# Editing a nanobody against a lactose/cellobiose transporter IIA subunit

The target is subunit IIA of the PTS lactose/cellobiose transporter from Latilactobacillus curvatus. The site is a helical surface formed by two stretches of the chain, and the binder is a nanobody of 113 residues.

Target sequence: MENMEEISFNIITYSGQAKANVMAAIDASRKFTGDKAEIEALVTEARNHLKTAQESHFKVLSQYAKDQVNIIDPLYMHAEDQMMSAETFLDFANELIETNIALYELRGRLK

Starting nanobody: DVQLQASGGGSVQAGGSLRLSCVASQNISTFEVLGWYRQVPGSQRERVALIFAGFIEYAGSVEGRFTISRDNAKNSIYLQMNNLKPEDSAVYYCRALNLRDYWGQGTQVTVSS

Here is the predicted structure of the unmutated complex.
Amino acid sequence: MENMEEISFNIITYSGQAKANVMAAIDASRKFTGDKAEIEALVTEARNHLKTAQESHFKVLSQYAKDQVNIIDPLYMHAEDQMMSAETFLDFANELIETNIALYELRGRLK
Amino acid sequence: DVQLQASGGGSVQAGGSLRLSCVASQNISTFEVLGWYRQVPGSQRERVALIFAGFIEYAGSVEGRFTISRDNAKNSIYLQMNNLKPEDSAVYYCRALNLRDYWGQGTQVTVSS
Repeated sequence: MENMEEISFNIITYSGQAKANVMAAIDASRKFTGDKAEIEALVTEARNHLKTAQESHFKVLSQYAKDQVNIIDPLYMHAEDQMMSAETFLDFANELIETNIALYELRGRLK
Repeated sequence: DVQLQASGGGSVQAGGSLRLSCVASQNISTFEVLGWYRQVPGSQRERVALIFAGFIEYAGSVEGRFTISRDNAKNSIYLQMNNLKPEDSAVYYCRALNLRDYWGQGTQVTVSS
């Protein structure tokens, strides 16, 4: 397994970038005025960053299986925790964004 | 953008002590990983100490002699270096990582026999 420190750092940074885009998408949804373009762009970018982290994770798991490695690496475990946190955050953010859009539509009907 | 300002290097005789400081331009509690690295000319940077997720990890060559710490109130990371040896001579860099990977500018440590 080559350079686990840098692989772990890449997973952490891409997970953080995904979370930052998710937060921006939630903020944009609170200010929604009828145009989803900004929200969709931010969510897409978050998914792209998360995909990059997930691909690094899969490469590590595949290499562990090939090499029959059963080593606990605390930095890598922390990186996985950050990736799982970002995955969960994106899932909840999508639900919150839908709710914010529905609230905007309801307000328009109530006048 | 985050800036890291390293300081505290200098010249000291073997057996002496130095304390390195690294001041961040933003709240260091937002970083997932904090650390110190060192580089001797012609070599790659090598890890000295890391803080992450409540763990502290040291390179074997410095364990028991160096202590990494943080002070969130001062946005600072420290490296206390005791019982210094000539092989500890290097430029020392602080590192902080969250959604981006940040490095300080380095501070020179020179240990004479």

Numbering runs sequentially along each chain and follows no antibody scheme. One side of the site presents the target's acidic Glu5 and Glu6, then Phe9, Ile12, Thr13, Gly16 and Gln17, and is met mainly by the nanobody's CDR3 and framework. On the other side, CDR2 covers target Pro74, Leu75 and His78, while CDR1 spans the gap from target Ile12 to Gln82. All the structures and changes in binding described here are computed, not measured.

## Variant 1: Phe52Pro

Phe52 in CDR2 lies against target Pro74, Leu75 and His78. When you put Phe52Pro into the binder, predicted affinity for the target falls. No reliable pose emerges, but proline probably gives up a broad hydrophobic surface and may also distort the loop. The starting design remains the running best.

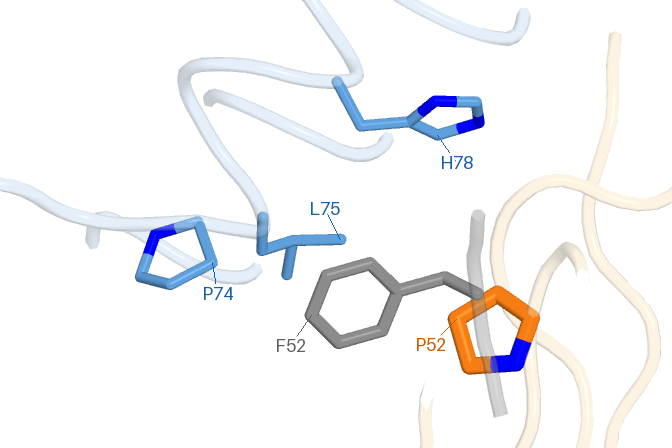
Phe52Pro laid onto the earlier pose, with the old side chain gray, the new one orange, and target Pro74, Leu75 and His78 blue. Here and below, any dashes link polar atoms that lie close in one sampled model; some don't hold up in repeat predictions, and the text doesn't count them.

## Variant 2: Arg95Trp

Arg95 in CDR3 forms a salt bridge with target Glu6 and leans on Phe9. With Arg95Trp, predicted binding stays about where it was. The nanobody adopts a different pose, with the tryptophan against target Thr13 and Gln17. The new arrangement may compensate for the lost salt bridge, so this says little about whether the original pose can spare arginine. The edit is not kept.

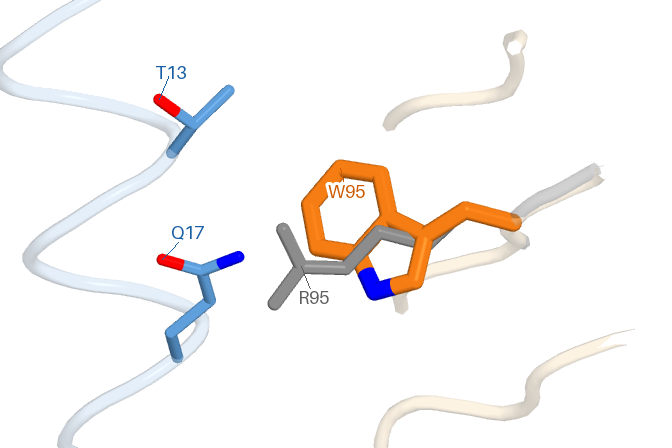
Arg95Trp beside target Thr13 and Gln17, with the old binder laid onto the new pose.

## Variant 3: Ala53Leu

Ala53 in CDR2 rests against target His78. For this binder, Ala53Leu is predicted to hinder binding. The variant cannot be placed with confidence, and my guess is that a branched side chain is too large for the space beside the histidine. Alanine stays.

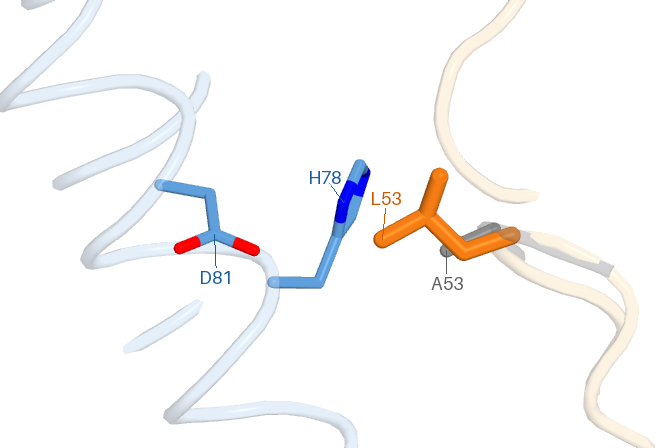
Ala53Leu with target His78 and Asp81.

## Variant 4: Leu50Met and Leu99Val

Leu50 in CDR2 only grazes target Glu5, Phe9 and Leu75. Leu99 in CDR3 covers target Gly16 and Gln17, with a backbone hydrogen bond to the latter. According to the prediction, Leu50Met with Leu99Val makes the binder no better or worse at holding the target.

Met50 reaches target Phe9 and Val99 preserves the leucine's contacts, but binder Glu32 loses its packing and hydrogen bond with target Gln82. Gain and loss may cancel. Neither edit is carried forward.

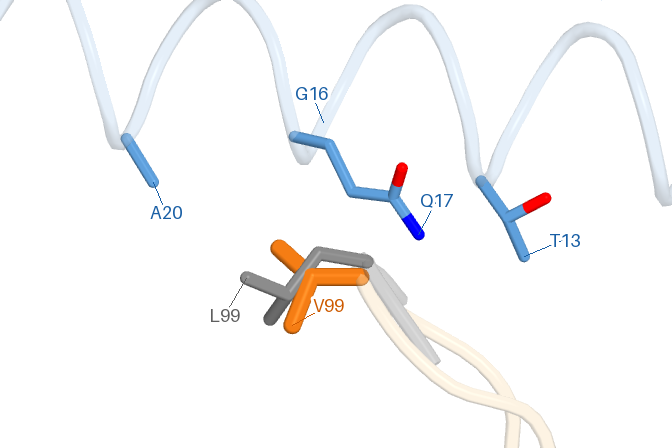
Leu99Val with target Thr13, Gly16, Gln17 and Ala20.

## Variant 5: Leu97Ile

Leu97 in CDR3 touches target Phe9, Ile12 and Thr13. Leu97Ile comes out as a predicted improvement on the running best.

Ile97 itself contacts only target Phe9, but binder Leu50 now settles against that ring too, and binder Arg47 packs against target Glu5. The beta-branched side chain may let its neighbours seat better, which would explain a gain from a residue that touches less. This variant becomes the running best.

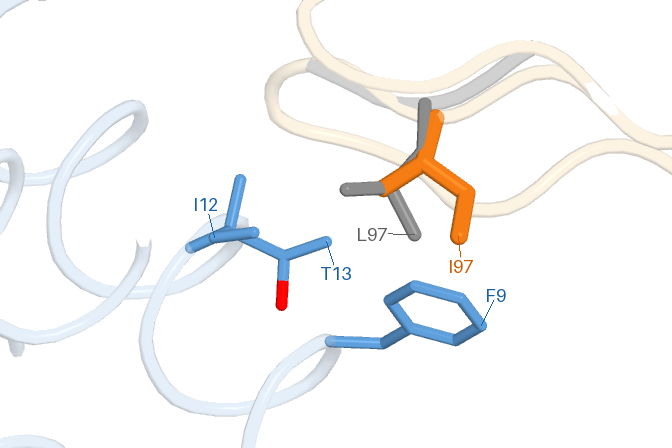
Leu97Ile with target Phe9, Ile12 and Thr13.

## Variant 6: Glu32Asp and Ile97Gly

Glu32 in CDR1 lies against target Ile12 and Gln82 and hydrogen-bonds to His78, while binder Ile97 sits on target Phe9. Together, Glu32Asp and Ile97Gly are predicted to make the nanobody bind far worse.

There is no dependable pose to inspect. Glycine removes hydrophobic cover from target Phe9 and could loosen CDR3, making it the likelier cause, though this variant cannot separate the edits. The pair is dropped.

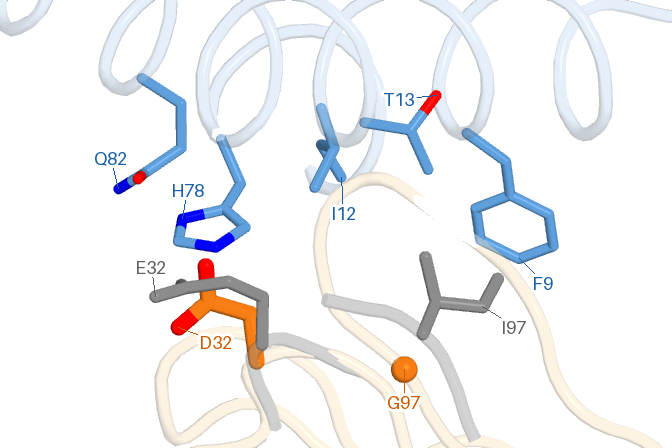
Glu32Asp and Ile97Gly laid onto the earlier pose, with target Phe9, Ile12, Thr13, His78 and Gln82.

## Variant 7: Phe52Leu and Asp101Arg

Binder Phe52 covers target Pro74, Leu75 and His78, and Asp101 in CDR3 sits near the similarly charged target Glu6. When you put in Phe52Leu and Asp101Arg, predicted affinity falls steeply.

No convincing pose is found. Reversing the charge looks favorable on paper, so I suspect the loss of the aromatic ring, in line with Phe52Pro, but the long arginine could be disruptive too. Neither edit is kept.

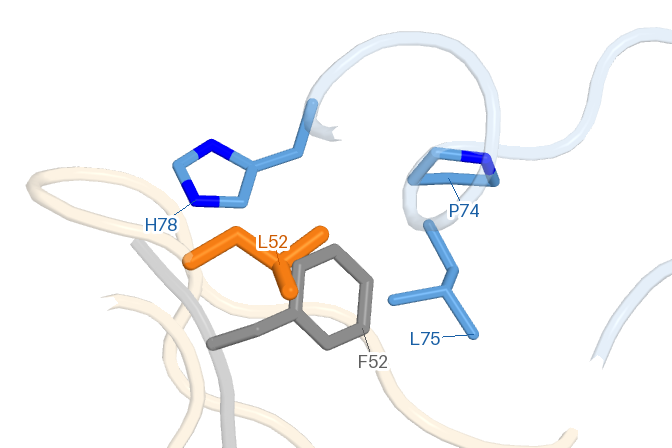
Phe52Leu with target Pro74, Leu75 and His78.

## Variant 8: Glu32Asp and Leu99Thr

Binder Glu32 spans target Ile12, His78 and Gln82, and binder Leu99 lies over target Gly16 and Gln17. With Glu32Asp and Leu99Thr, predicted binding goes up.

Asp32 retains the glutamate's contacts, including the hydrogen bond to target His78, and now packs against that ring as well. Thr99 keeps the leucine's packing and backbone hydrogen bond. The shorter acid may fit more snugly, or threonine may suit the polar surroundings of target Gln17. Either way, Ile97Gly looks more responsible for the loss in variant 6. Both edits enter the running best.

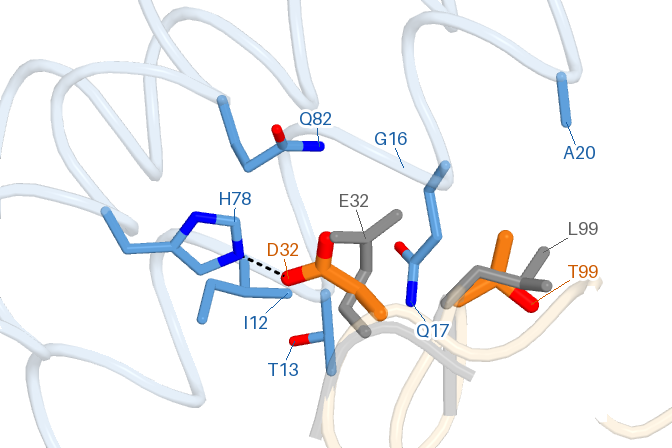
Leu99Thr and Glu32Asp with target Ile12, Gly16, Gln17, His78 and Gln82.

## Variant 9: Phe55Ile and Thr99Val

Phe55 in CDR2 rests on target Pro74, and binder Thr99 on target Gly16 and Gln17. For this binder, Phe55Ile with Thr99Val is roughly neutral for predicted binding.

Ile55 hardly reaches the proline, while Val99 makes the same contacts as threonine. Unless the edits offset each other, neither the ring at 55 nor the hydroxyl at 99 contributes much. The running best is unchanged.

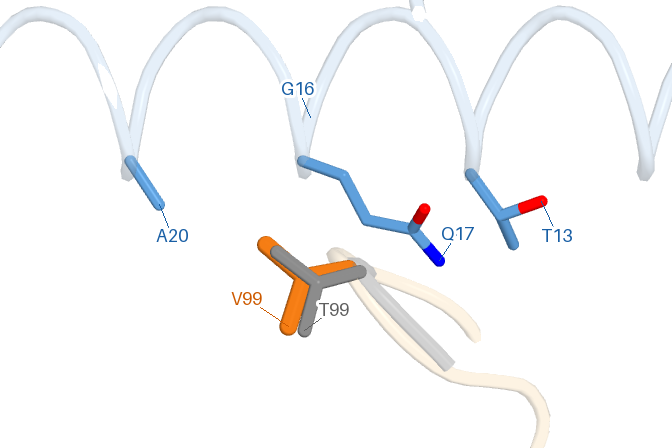
Thr99Val with target Thr13, Gly16, Gln17 and Ala20.

## Variant 10: Phe55Arg and Arg100Gly

Binder Phe55 contacts target Pro74, whereas Arg100 in CDR3 only brushes target Thr13. According to the prediction, Phe55Arg with Arg100Gly makes the binder better at holding the target.

Arg55 still lies on the proline and Gly100 remains marginal, so the contacts do not explain the gain. A polar residue may suit position 55, or glycine may relax CDR3. Both edits are carried forward, and neither can be credited alone.

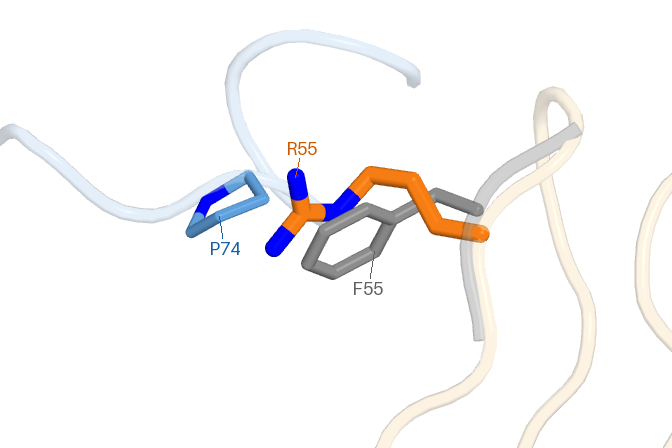
Phe55Arg with target Pro74.

## Variant 11: Asp32Tyr

Binder Asp32 nestles among target Ile12, His78 and Gln82, hydrogen-bonding to the histidine. Asp32Tyr is a large predicted step back from the running best.

Tyrosine still touches target Ile12 and Gln82 but loses both the packing and the hydrogen bond with His78. This spot seems to favor a compact hydrogen-bond acceptor, and tyrosine's hydroxyl probably lies too far out to serve. Aspartate stays.

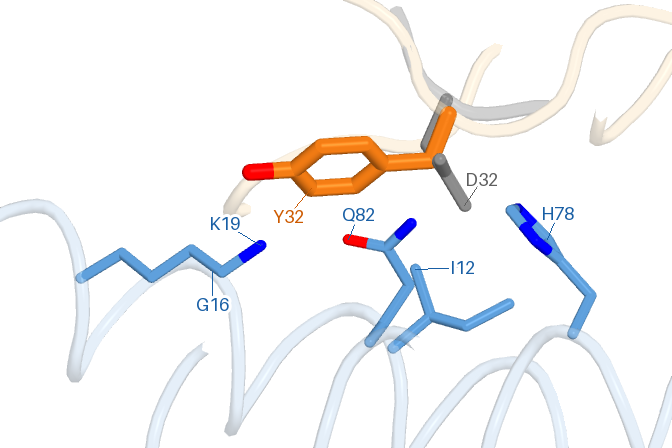
Asp32Tyr with target Ile12, Gly16, Lys19, His78 and Gln82.

## Variant 12: Ala53Gly

Binder Ala53 sits against target His78. Ala53Gly is predicted to make the nanobody bind about as well as before. Glycine makes only glancing contact with the histidine, so the methyl group apparently adds little. Taken with Ala53Leu, this suggests that smallness is what matters here. The edit is not adopted.

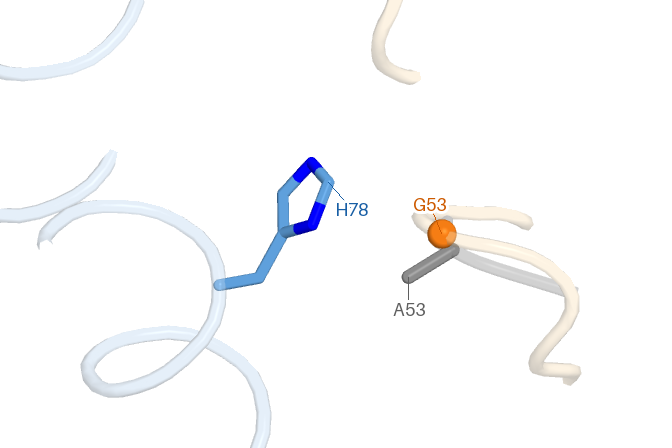
Ala53Gly with target His78.

## Variant 13: Asp32Leu and Val33Ala

In CDR1, Asp32 engages target Ile12, His78 and Gln82, and Val33 touches target Phe9. When you put in Asp32Leu and Val33Ala, predicted affinity drops sharply.

The variant has no well-defined pose. Leucine's side chain cannot hydrogen-bond to target His78, and alanine offers less surface to Phe9, so either edit could be to blame. Both are discarded.

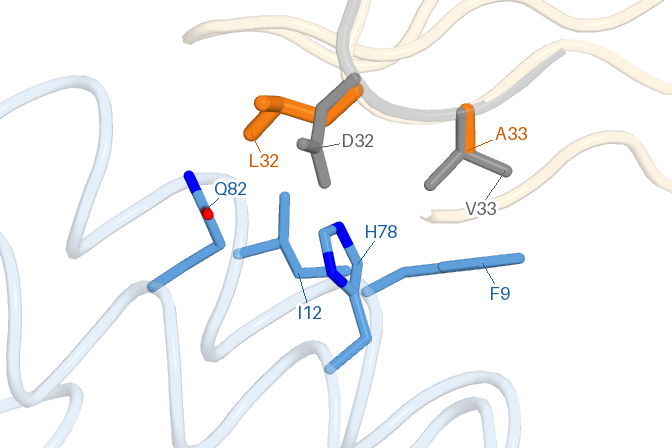
Asp32Leu and Val33Ala laid onto the earlier pose, with target Phe9, Ile12, His78 and Gln82.

## Variant 14: Phe31Leu and Ala53Gly

Phe31 in CDR1 has no consistent contact with the target, and binder Ala53 touches target His78. With Phe31Leu and Ala53Gly, predicted binding essentially stays put.

Leu31 likewise finds no stable partner, Gly53 nearly lets go of the histidine, and binder Ile97 picks up target Ile12. These adjustments appear too minor to matter, and the running best stands.

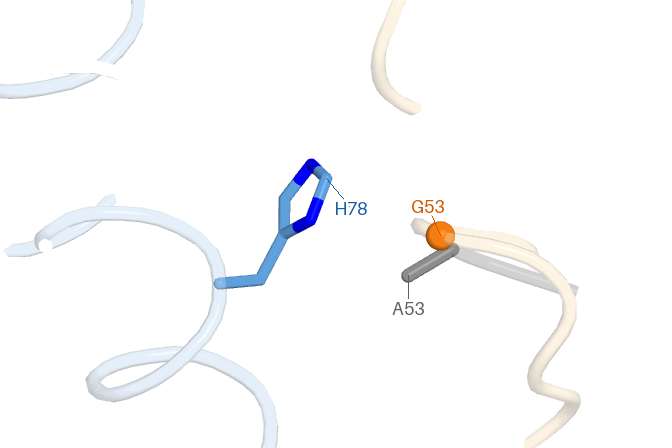
Ala53Gly, from the variant also carrying Phe31Leu, with target His78.

## Variant 15: Arg55Val and Ile97Trp

Binder Arg55 lies on target Pro74, and binder Ile97 on target Phe9. For this binder, Arg55Val with Ile97Trp is predicted to hinder binding severely.

The pose shifts, with Trp97 against target Glu6 and Phe9 and Val55 against target His78. Binder Val33 gains target Ile12, while binder Asp32 leaves Ile12 and His78 to hydrogen-bond with target Thr13. The bulky indole plausibly levers CDR1 out of place, although the valine may contribute. Neither edit is kept.

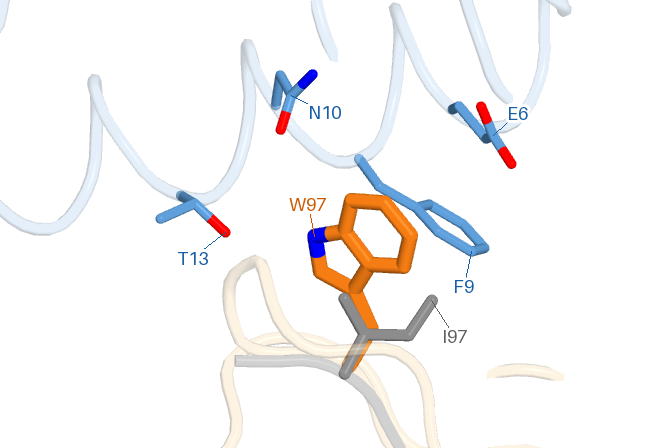
Ile97Trp with target Glu6, Phe9, Asn10 and Thr13, the old binder laid onto the new pose.

## Variant 16: Leu50Phe

In the running best, binder Leu50 leans on target Phe9. According to the prediction, Leu50Phe makes the binder worse at holding the target.

The new ring reaches target Glu5 and Leu75 as well as Phe9, and binder Glu57 meets target Pro74. However, binder Arg95 loses a salt bridge that it makes to target Glu5 in the running best. The extra packing probably fails to repay the disturbance around that charge, and leucine stays.

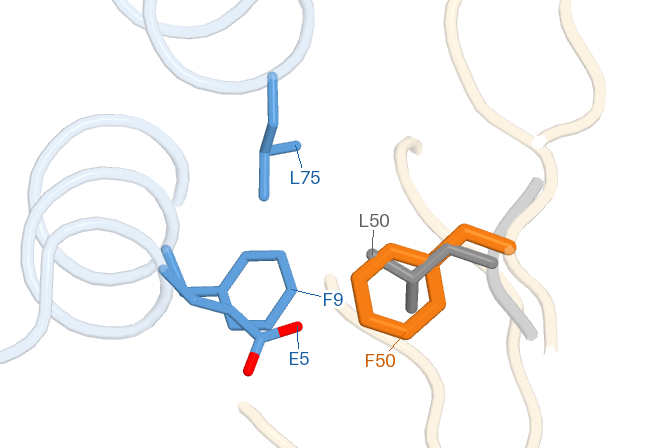
Leu50Phe with target Glu5, Phe9 and Leu75.

## Variant 17: Leu34Val and Ala53Gly

Leu34 in CDR1 makes no persistent contact with the target, while binder Ala53 abuts target His78. Leu34Val with Ala53Gly gives no appreciable predicted change from the running best. Val34 also stays out of regular contact and Gly53 only skims the histidine, consistent with two mild edits. Neither is retained.

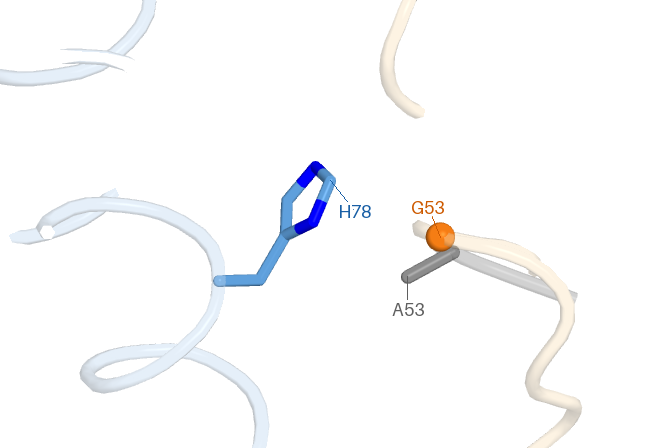
Ala53Gly, from the variant also carrying Leu34Val, with target His78.

## Variant 18: Thr99Asn

Binder Thr99 covers target Gly16 and Gln17 and has a backbone hydrogen bond to Gln17. Thr99Asn is expected to make the nanobody bind much the same. Asparagine preserves these contacts, as leucine and valine do, presumably because a backbone interaction depends little on the side chain. Threonine stays.

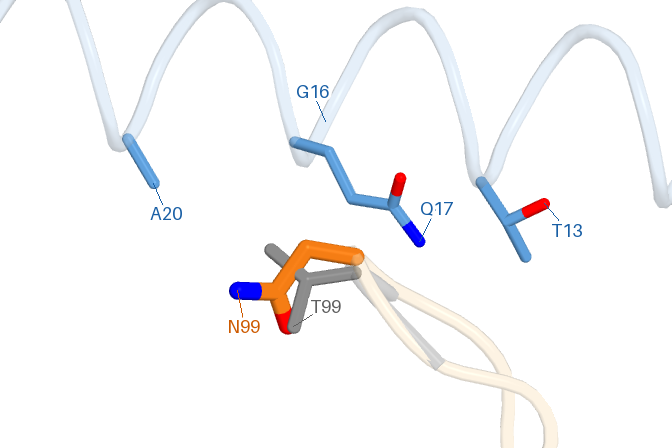
Thr99Asn with target Thr13, Gly16, Gln17 and Ala20.

## The final design and what the target wants

The overall best is variant 10, carrying Glu32Asp, Phe55Arg, Leu97Ile, Leu99Thr and Arg100Gly. It is predicted to bind far better than the starting nanobody, with moderate confidence in the modelled interface.

Final sequence: DVQLQASGGGSVQAGGSLRLSCVASQNISTFDVLGWYRQVPGSQRERVALIFAGRIEYAGSVEGRFTISRDNAKNSIYLQMNNLKPEDSAVYYCRAINTGDYWGQGTQVTVSS

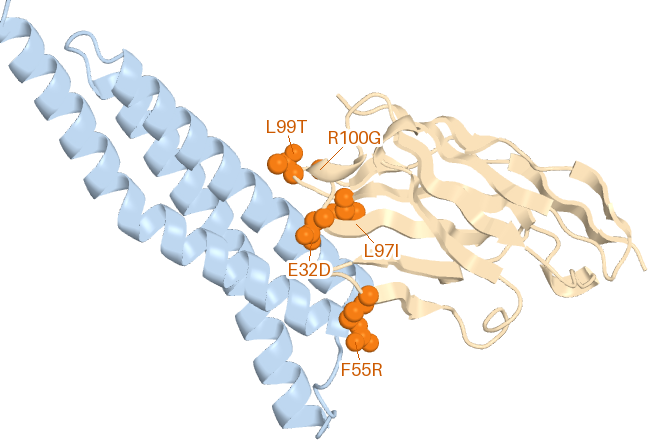
The whole final complex, with the target pale blue, the binder pale orange and the side chains that differ from the start as orange spheres.

The predictions favor a binder anchored around target Phe9 and His78. Around Phe9, they favor medium-sized aliphatic side chains: binder Val33, Leu50 and especially Ile97, the only improvement traced to a single edit. Around His78, they favor a short, hydrogen-bonding acid at binder position 32, phenylalanine at 52 and a small residue at 53. Binder Tyr37, Arg47 and Arg95 supply polar and positive partners for the acidic patch at target Glu5 and Glu6, although the first two are never varied.

The periphery appears more forgiving. Binder position 99 keeps its backbone hydrogen bond with every side chain tried, and Arg55 and Gly100 are favored as a pair for reasons the contacts leave open. The predictions argue against added bulk at 32, 50 and 53 and against proline at 52. Less certainly, because the edits come in pairs, they also disfavor leucine at 52 and glycine or tryptophan at 97. On this surface, a close fit that preserves the polar interactions is predicted to do better than a larger side chain that touches more.